A tryptophan, set in a helix beside a proline-rich loop, marks this site on the SnoaL-like domain-containing protein of Microbulbifer thermotolerans. The structures here are models, and every effect on binding is computed, not measured.

Target: MRITNEGHKAHLRIESLLHQWAEAVRHNETAAIWRNHHPSARIFDALPPFQYPDVQSYRDNWDSWQPPFIEPPLFEFIDLQIHAGDTVACAHCVLHSKGILKGGRELDDRVRAIFGFIHCEGRWLINHQHISLPVRVESVNEGTSDSRTGAL

Starting minibinder: GEAERKARDRAIVEEKKQEFEALKEVLEALVEAFKASSSEEERRELRRQVRAQVKQIKELLRYMMQYVMGDAELIQEHYELNQQVNELKRQVFN

Computed backbone of the complex, before any changes:
């Protein structure tokens, strides 16, 4: 596979953007978290609601929805891959969050993530963000022992 | 064990939901006062009070996350509480 010079530059730019975003999330620096999101970005998260139609709707829940870490958590990309064209790009990874919550419990979670990007007037912006976990399949066979229930 | 932990979590969530309702009643009163006011100075002050009240409620909701995040039903309820606050805020800030 061959990457062009323009694709390589976009790849580096998007990688930097994502690491800046992760740093902002670790420290809950609200303005920085959204700096590189397109205002109309569509966001699917692993928890209700079904979707967020724009950044403002996601921001409206962000402060009430984040785990109450006592200090900045670990928040890292695992297996980050970036695929960039001239005007659109995508990235996918696993996001790993780990830290101590105010109630004393430890959170140690991994979620799947996909980001979509558009290039607008010299900037790369996130226009889609998709966070997911696989659905759990609960056994309905009450007369059998075959159960594959995953509580997440 | 796990069952006892879940029972304690649900008890905490119910306690915090009662606290939420009390804080929301204050927010509702502020929003109603804002809507009834024709004084720009008074409306400006009420906006500041609404913003502060919303912040307090959001902090409570965030604190609750540690007890609801592993339960799909409680997560949905938490989202619905947050939507109630967001709707009241929108009546003041559009």
């Amino acid at each position: 596979m061959r990457i062009t010079n323009e694709g390589h530059k976009a790849h580096l730019r998007i990688e930097s953007l994502l690491h800046q975003w992760a740093e902002a999330v670790r420290h809950n620096e609200t303005a920085a978290i959204w700096r590189n999101h397109h205002p109309s970005a569509r966001i699917f998260d692993a928890l209700p609601p079904f979707q967020y139609p724009d950044v403002q709707s996601y921001r409206d829940n962000w402060d009430s929805w984040q785990p109450p870490f006592i200090e900045p958590p670990l928040f890292e990309f695992i297996d980050l891959q970036i695929h960039a064209g001239d005007t659109v790009a995508c990235a996918h990874c696993v996001l790993h969050s780990k830290g101590i919550l105010k109630g004393g419990r430890e959170l140690d979670d991994r979620v799947r993530a996909i980001f979509g990007f558009i290039h607008c007037e010299g900037r790369w912006l996130i226009n889609h963000q998709h966070i997911s976990l696989p659905v759990r399949v609960e056994s309905v066979n009450e007369g059998t022992s075959d159960s594959r229930t995953g509580a997440l | 064990g796990e069952a006892e932990r879940k029972a304690r979590d649900r008890a905490i969530v119910e306690e915090k939901k009662q606290e939420f309702e009390a804080l929301k009643e204050v927010l509702e009163a502020l929003v109603e006062a804002f809507k009834a006011s024709s004084s720009e100075e008074e409306r400006r002050e009420l906006r500041r009070q609404v913003r502060a009240q919303v912040k307090q409620i959001k902090e409570l909701l965030r604190y609750m996350m540690q007890y609801v995040m592993g339960d799909a039903e409680l997560i949905q309820e938490h989202y619905e509480l947050n939507q109630q606050v967001n709707e009241l805020k929108r009546q003041v800030f559009n």

The binder's second and third helices lie across the target's W65 and its neighbours, while the first reaches the target's R105. Each round edits the current lead, initially this starting design.

How does R62→H + M65→Y + I75→N alter recognition? These binder residues contact, respectively, the target's S64 and Q66–P68, its W65, and its L47 and P48. Predicted recognition worsens sharply, with no reliable placement on the target. Polar asparagine may suit the greasy L47–P48 patch poorly.

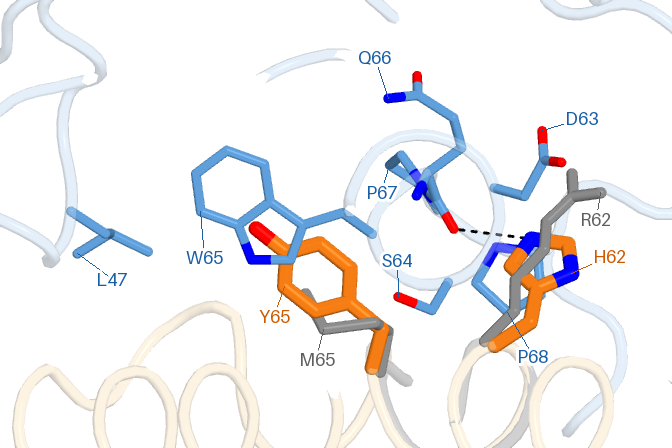
R62→H + M65→Y near the target's S64–P68, with old side chains gray, new ones orange and target residues blue. The close-ups each come from a single predicted structure, whose polar contacts are dashed; the discussion ignores those that don't recur across predictions.

Does R62→W + M69→F + I75→R outperform the current lead? Alongside binder positions 62 and 75, this changes a methionine resting on the target's P67 and L107. No, it is predicted to do far worse, and its docking is uncertain. Bulky rings and a charge facing nonpolar surface are both plausible causes.

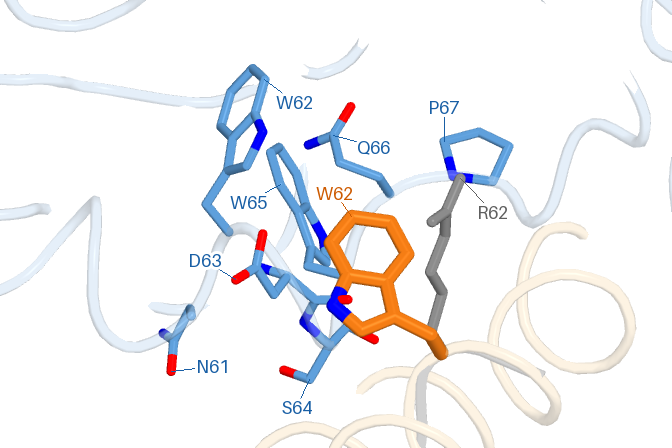
R62→W overlaid on the earlier pose, near the target's D63–P67.

If the current lead acquires R62→M + M65→W + Y79→V, which way does binding move? The binder's R62 hydrogen-bonds to the target's backbone, M65 meets its W65, and Y79 its P49. Steeply downward, the prediction says. No dependable complex emerges, though tryptophan may be too large for the methionine's space.

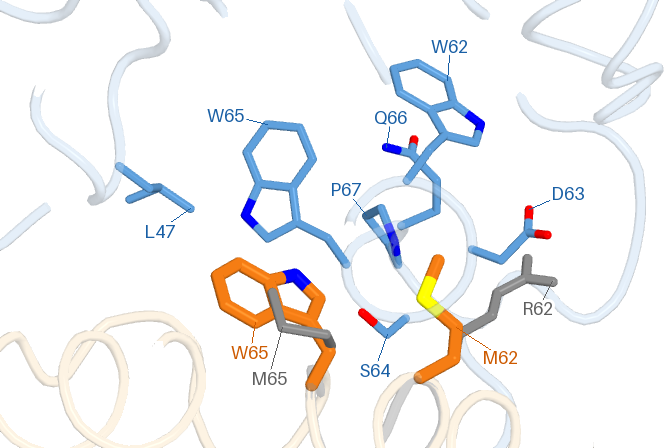
R62→M + M65→W overlaid on the earlier pose, near the target's S64–P67.

Is complex formation favoured by Y67→L + M69→K + H78→L? The old side chains touch the target's R105, P67 and L107, and S64, respectively. It is strongly disfavoured in the model, which finds no convincing fit. Leucine cannot reproduce the histidine's hydrogen bond, and lysine brings charge to a hydrophobic contact.

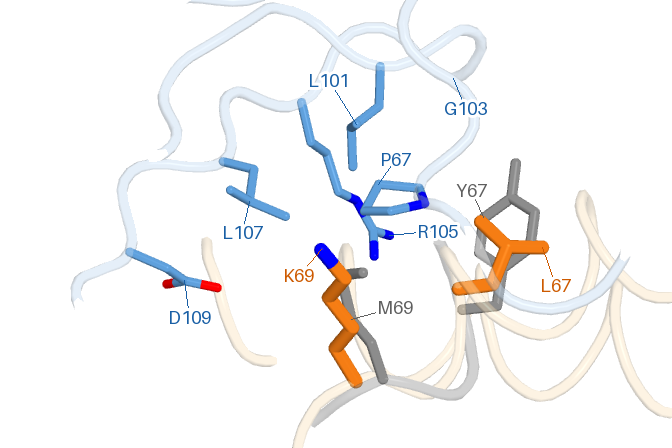
M69→K + Y67→L overlaid on the earlier pose, near the target's P67, R105 and L107.

Should D9→S + I75→M + Q83→F bind worse than the current lead? The binder's D9 forms a salt bridge with the target's R105, I75 covers its L47 and P48, and Q83 grazes its N61. Yes, far worse by prediction, with no trustworthy pose. Removing the salt bridge's acid may contribute.

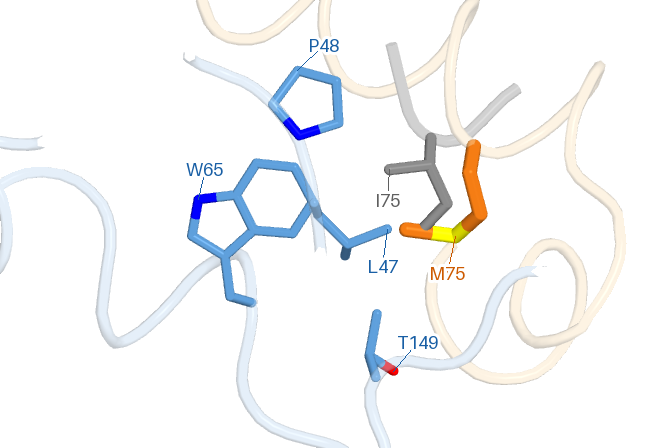
I75→M near the target's L47, P48 and W65.

True or false: R5→K + R62→K + I75→L beats the current lead? The binder's R5 leans on the target's R105, R62 bonds to its Q66–P67 backbone, and I75 meets its L47 and P48. False; predicted binding is far worse. The binder's K5 keeps the like-charge pairing without the packing, K62 loses the hydrogen bonds, and L75 reaches only the target's L47. Even conservative swaps apparently loosen the fit.

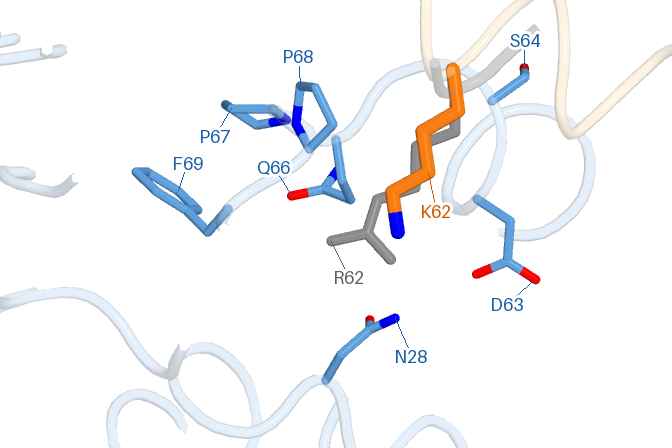
R62→K near the target's S64 and Q66–P68.

What does M65→F + Y67→R + N86→S do to recognition? The outgoing residues touch the target's W65 and R105 and hydrogen-bond to its N61, respectively. Modelled recognition deteriorates badly, leaving the pose unresolved. The new arginine may repel the target's R105.

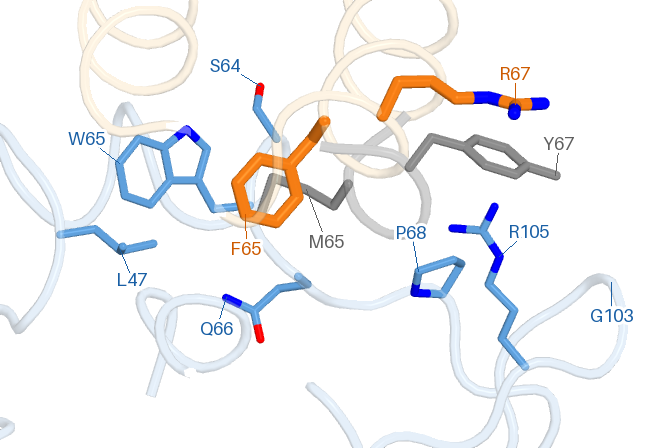
M65→F + Y67→R near the target's W65 and R105.

Is it fair to say E15→A + L61→F outperforms the current lead? The binder's E15 has no lasting target contact, and L61 sits against the target's S64. Yes, it is predicted to bind better and becomes the current lead.

The binder's A15 stays off the interface, and F61 keeps the leucine's contact. Its I75 and Y79 now reach the target's W65, and M65 reaches the target's Q66, while R62 gives up the target's S64 and the Q66 backbone bond. The larger ring may reseat the helices, though neither edit is tested alone.

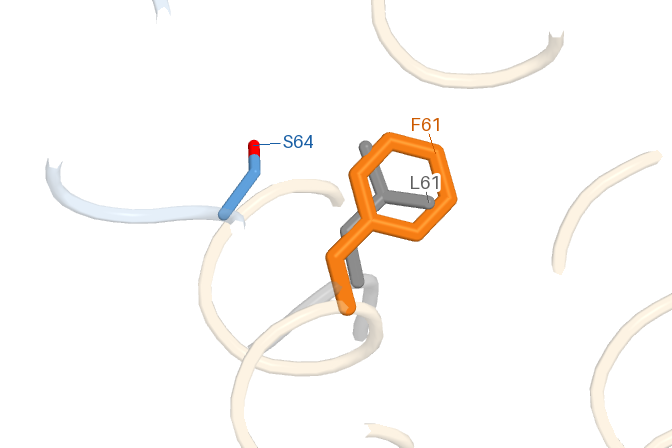
L61→F beside the target's S64.

Suppose the current lead gains G70→Q + Y79→A + Q83→E: where does binding go? The binder's loop residue G70 has no regular partner, Y79 covers the target's P48, P49 and W65, and Q83 brushes its N61. Upward, in the prediction, and these edits are carried forward.

The binder's A79 still touches the target's P48 and W65, so a methyl group seems sufficient there. Neither Q70 nor E83 holds a steady contact, and the contacts do not explain the gain.

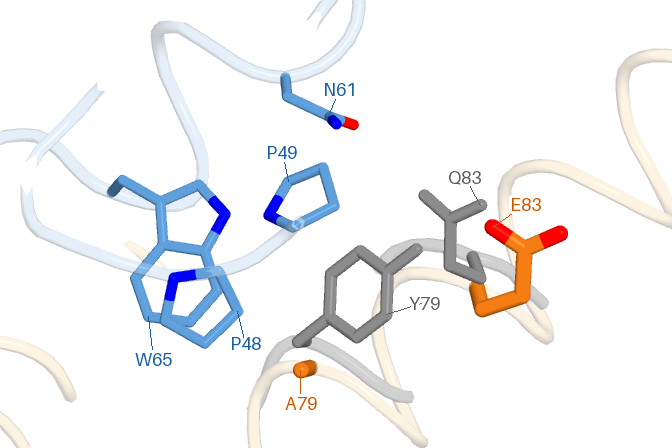
Y79→A + Q83→E near the target's P48, P49, N61 and W65.

Does F61→P + A79→E favour or disfavour the complex? The phenylalanine lies on the target's S64, the alanine on its P48 and W65. The model disfavours it heavily and cannot place the binder with confidence. Proline probably disrupts the second helix, while glutamate presses charge against nonpolar rings.

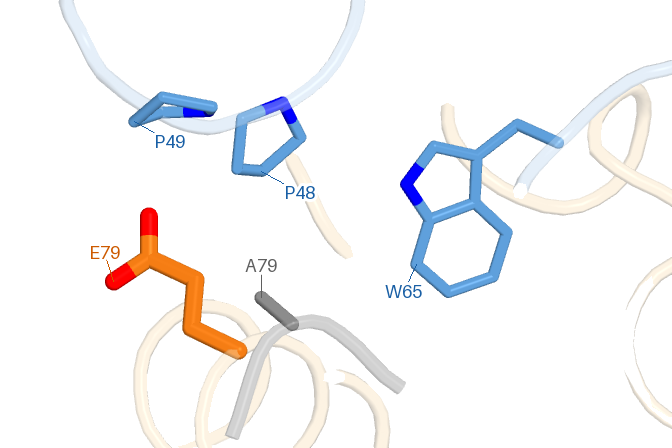
A79→E near the target's P48, P49 and W65.

Would R5→K + K58→E + F61→V weaken binding? The binder's R5 is near the target's R105, K58 hydrogen-bonds to its D60 backbone and S64, and F61 also meets that serine. Yes, the predicted loss is large, with no settled pose. Valine, small and a poor helix former, may be an inadequate substitute for the ring.

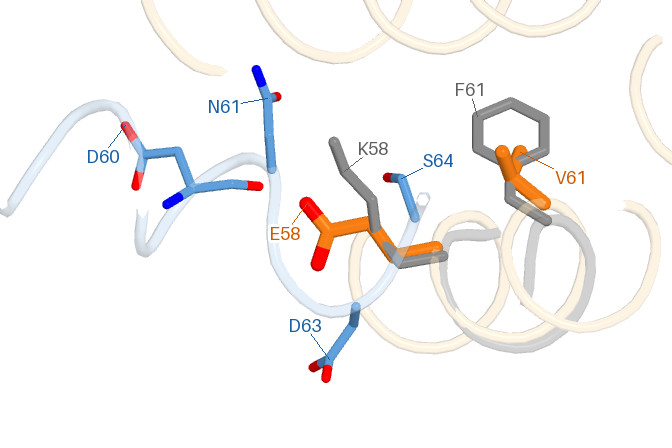
K58→E + F61→V overlaid on the earlier pose, near the target's D60, D63 and S64.

True or false: Y63→F + M65→V would surpass the current lead? The tyrosine rests on the target's K102, the methionine on its W65 and Q66. False; it is predicted to bind worse.

The binder's F63 leaves the target's K102 and only skims its P68, while V65 retains just the tryptophan. The binder's M69 trades the target's L107 for L47 and W65, A79 loses that tryptophan, and R62 regains a backbone bond. The shorter side chains seem to shift the packing unfavourably.

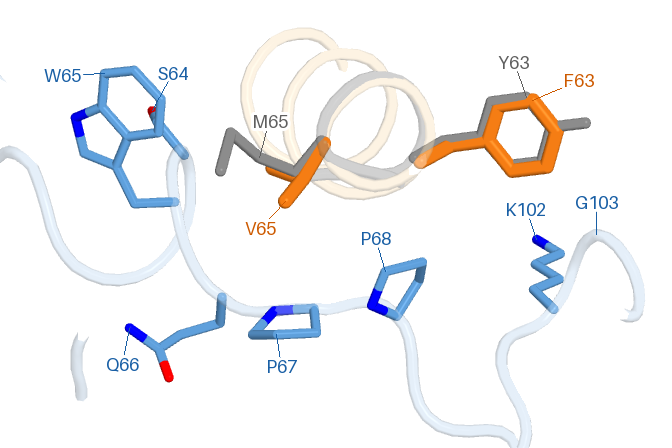
M65→V + Y63→F near the target's W65, Q66, P68 and K102.

How does recognition respond to R62→E + Q66→Y + A79→E? The binder's R62 contacts the target's Q66–P68, and A79 its P48 and W65. The binder's Q66 nestles against the target's P68 and L101 and bonds to the G103 backbone. Predicted recognition falls steeply, with no credible docking. Tyrosine may not fit the glutamine's niche, and glutamate at 79 is again suspect.

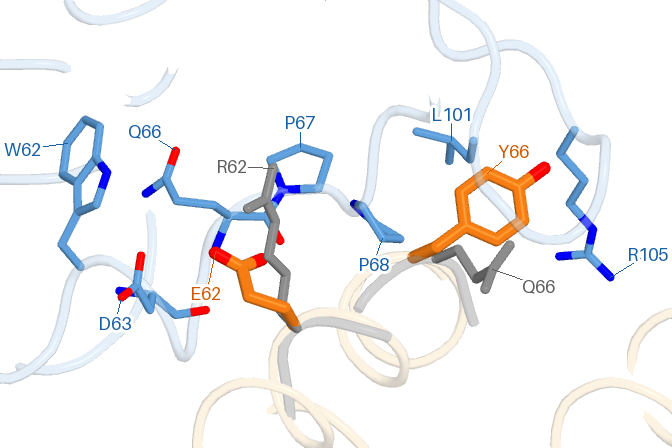
R62→E + Q66→Y overlaid on the earlier pose, near the target's Q66–P68 and L101.

Does R62→Y + Y63→H + N82→E improve on the current lead? The first two positions touch the target's Q66–P68 and K102, while the asparagine hydrogen-bonds to its N61 and S64. No, the prediction is much poorer and the pose doubtful. Unlike asparagine, a charged glutamate side chain cannot donate hydrogen bonds, which may matter here.

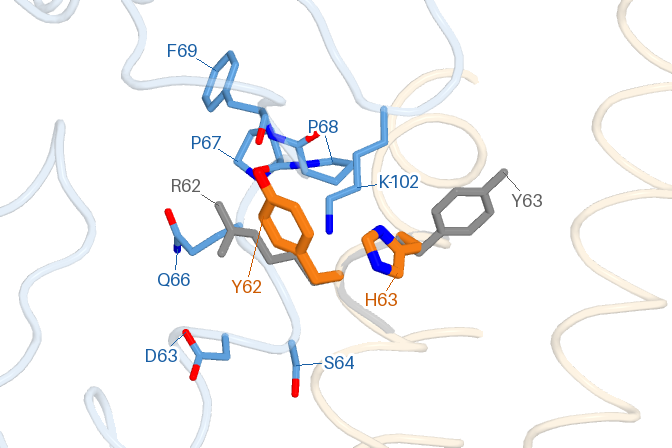
R62→Y + Y63→H overlaid on the earlier pose, near the target's Q66–P68 and K102.

Where would K58→E + R62→S + E87→A take binding? The lysine bonds to the target's D60 backbone and S64, the arginine contacts its Q66–P68, and the glutamate has no stable partner. Upward, as modelled, making this the current lead.

The binder's S62 hydrogen-bonds to the target's Q66 backbone, suggesting that a small polar group suits this spot. Its A87 stays clear, and E58 lies against the target's D63 despite their like charges. That glutamate also appears in an earlier losing variant, and no single edit can be credited.

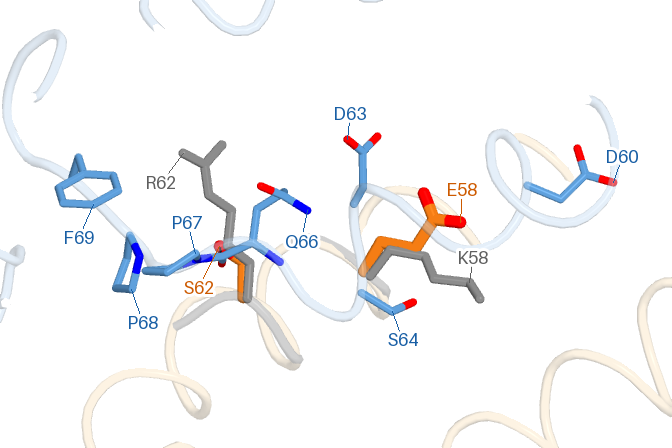
R62→S + K58→E near the target's D60, D63, S64 and Q66.

Is association helped by D9→S + F61→T + Y63→W? The original residues meet the target's R105, S64 and K102, respectively. It is predicted to be greatly hindered, and no clear binding geometry remains. Losing the salt bridge or the ring at binder position 61 could each be responsible.

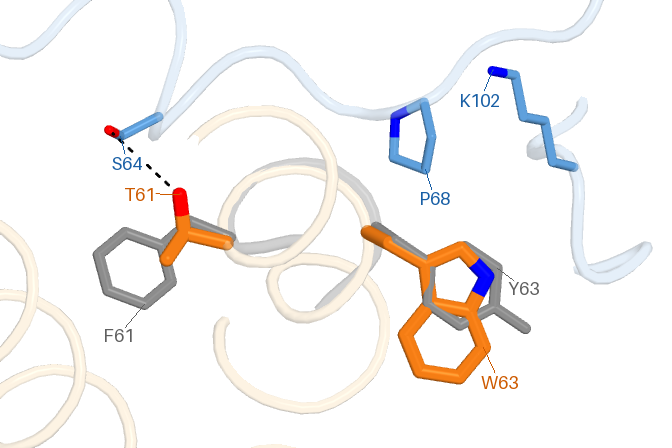
Y63→W + F61→T near the target's S64, P68 and K102.

Should we expect E58→G + Y67→F + I75→A to bind less well? These residues lie against the target's D63, its R105, and its L47, P48 and W65, respectively. Yes, the computed decline is large and the placement unreliable. Glycine may destabilise the helix, and alanine probably underfills the isoleucine's space.

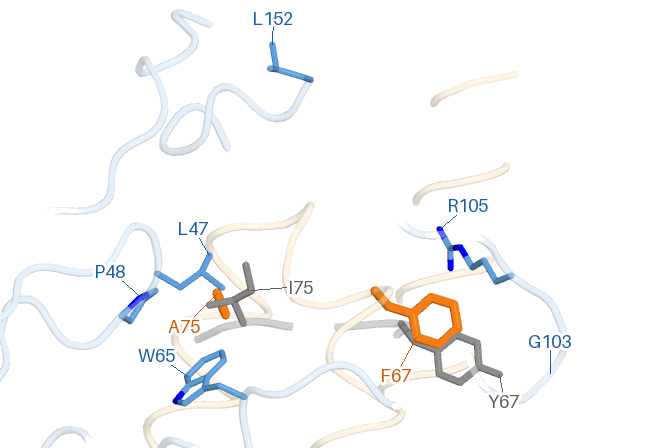
I75→A + Y67→F near the target's L47, P48, W65 and R105.

True or false: S62→A + Q66→A + N86→D outdoes the current lead? These binder residues hydrogen-bond to the target's Q66 backbone, G103 backbone and N61, respectively. False; predicted binding is far weaker, without a well-defined complex. Alanine side chains cannot hydrogen-bond, and aspartate adds charge near the target's D60, both possible costs.

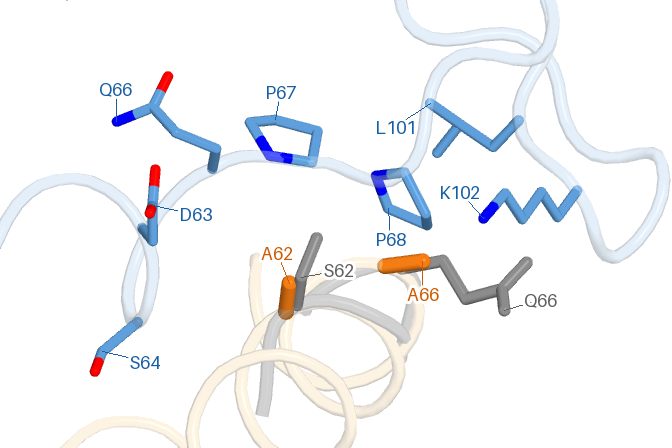
Q66→A + S62→A overlaid on the earlier pose, near the target's Q66–P68 and L101.

The best design combines E15→A + K58→E + L61→F + R62→S + G70→Q + Y79→A + Q83→E + E87→A. It is predicted to bind far better than the start, with a confidently modelled interface.

Final sequence: GEAERKARDRAIVEAKKQEFEALKEVLEALVEAFKASSSEEERRELRRQVRAQVKQIEELFSYMMQYVMQDAELIQEHAELNEQVNALKRQVFN

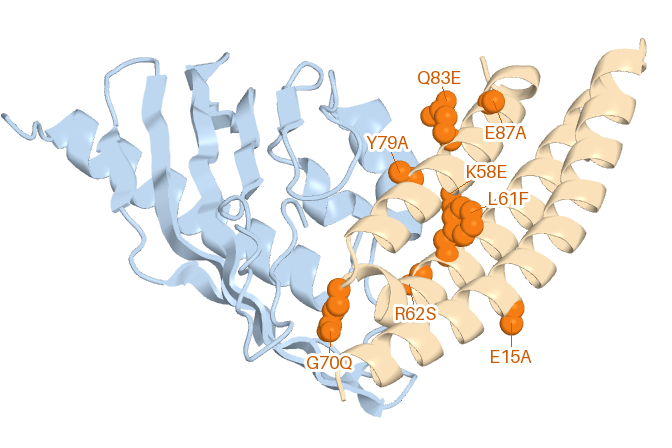
The final complex, with the target pale blue, the binder pale orange and changed side chains as orange spheres.

What does this target want? The predictions favour nonpolar cover for its W65, L47, P48, P67 and L107, supplied by the binder's flexible M65 and M69, branched I75 and small A79. They favour an aromatic at binder position 61 against the target's S64, and tyrosines at 63 and 67 against its K102 and R105. Around this core, they favour hydrogen bonds from the binder's S62, Q66 and H78 to the target's backbone, from N82 and N86 to its N61, and a salt bridge from D9 to its R105.

Because the edits come in groups, the cautions are tentative. The predictions disfavour rings at binder positions 62 and 65, charge at 69 or 79, proline or small branched residues at 61, and every tested replacement for I75.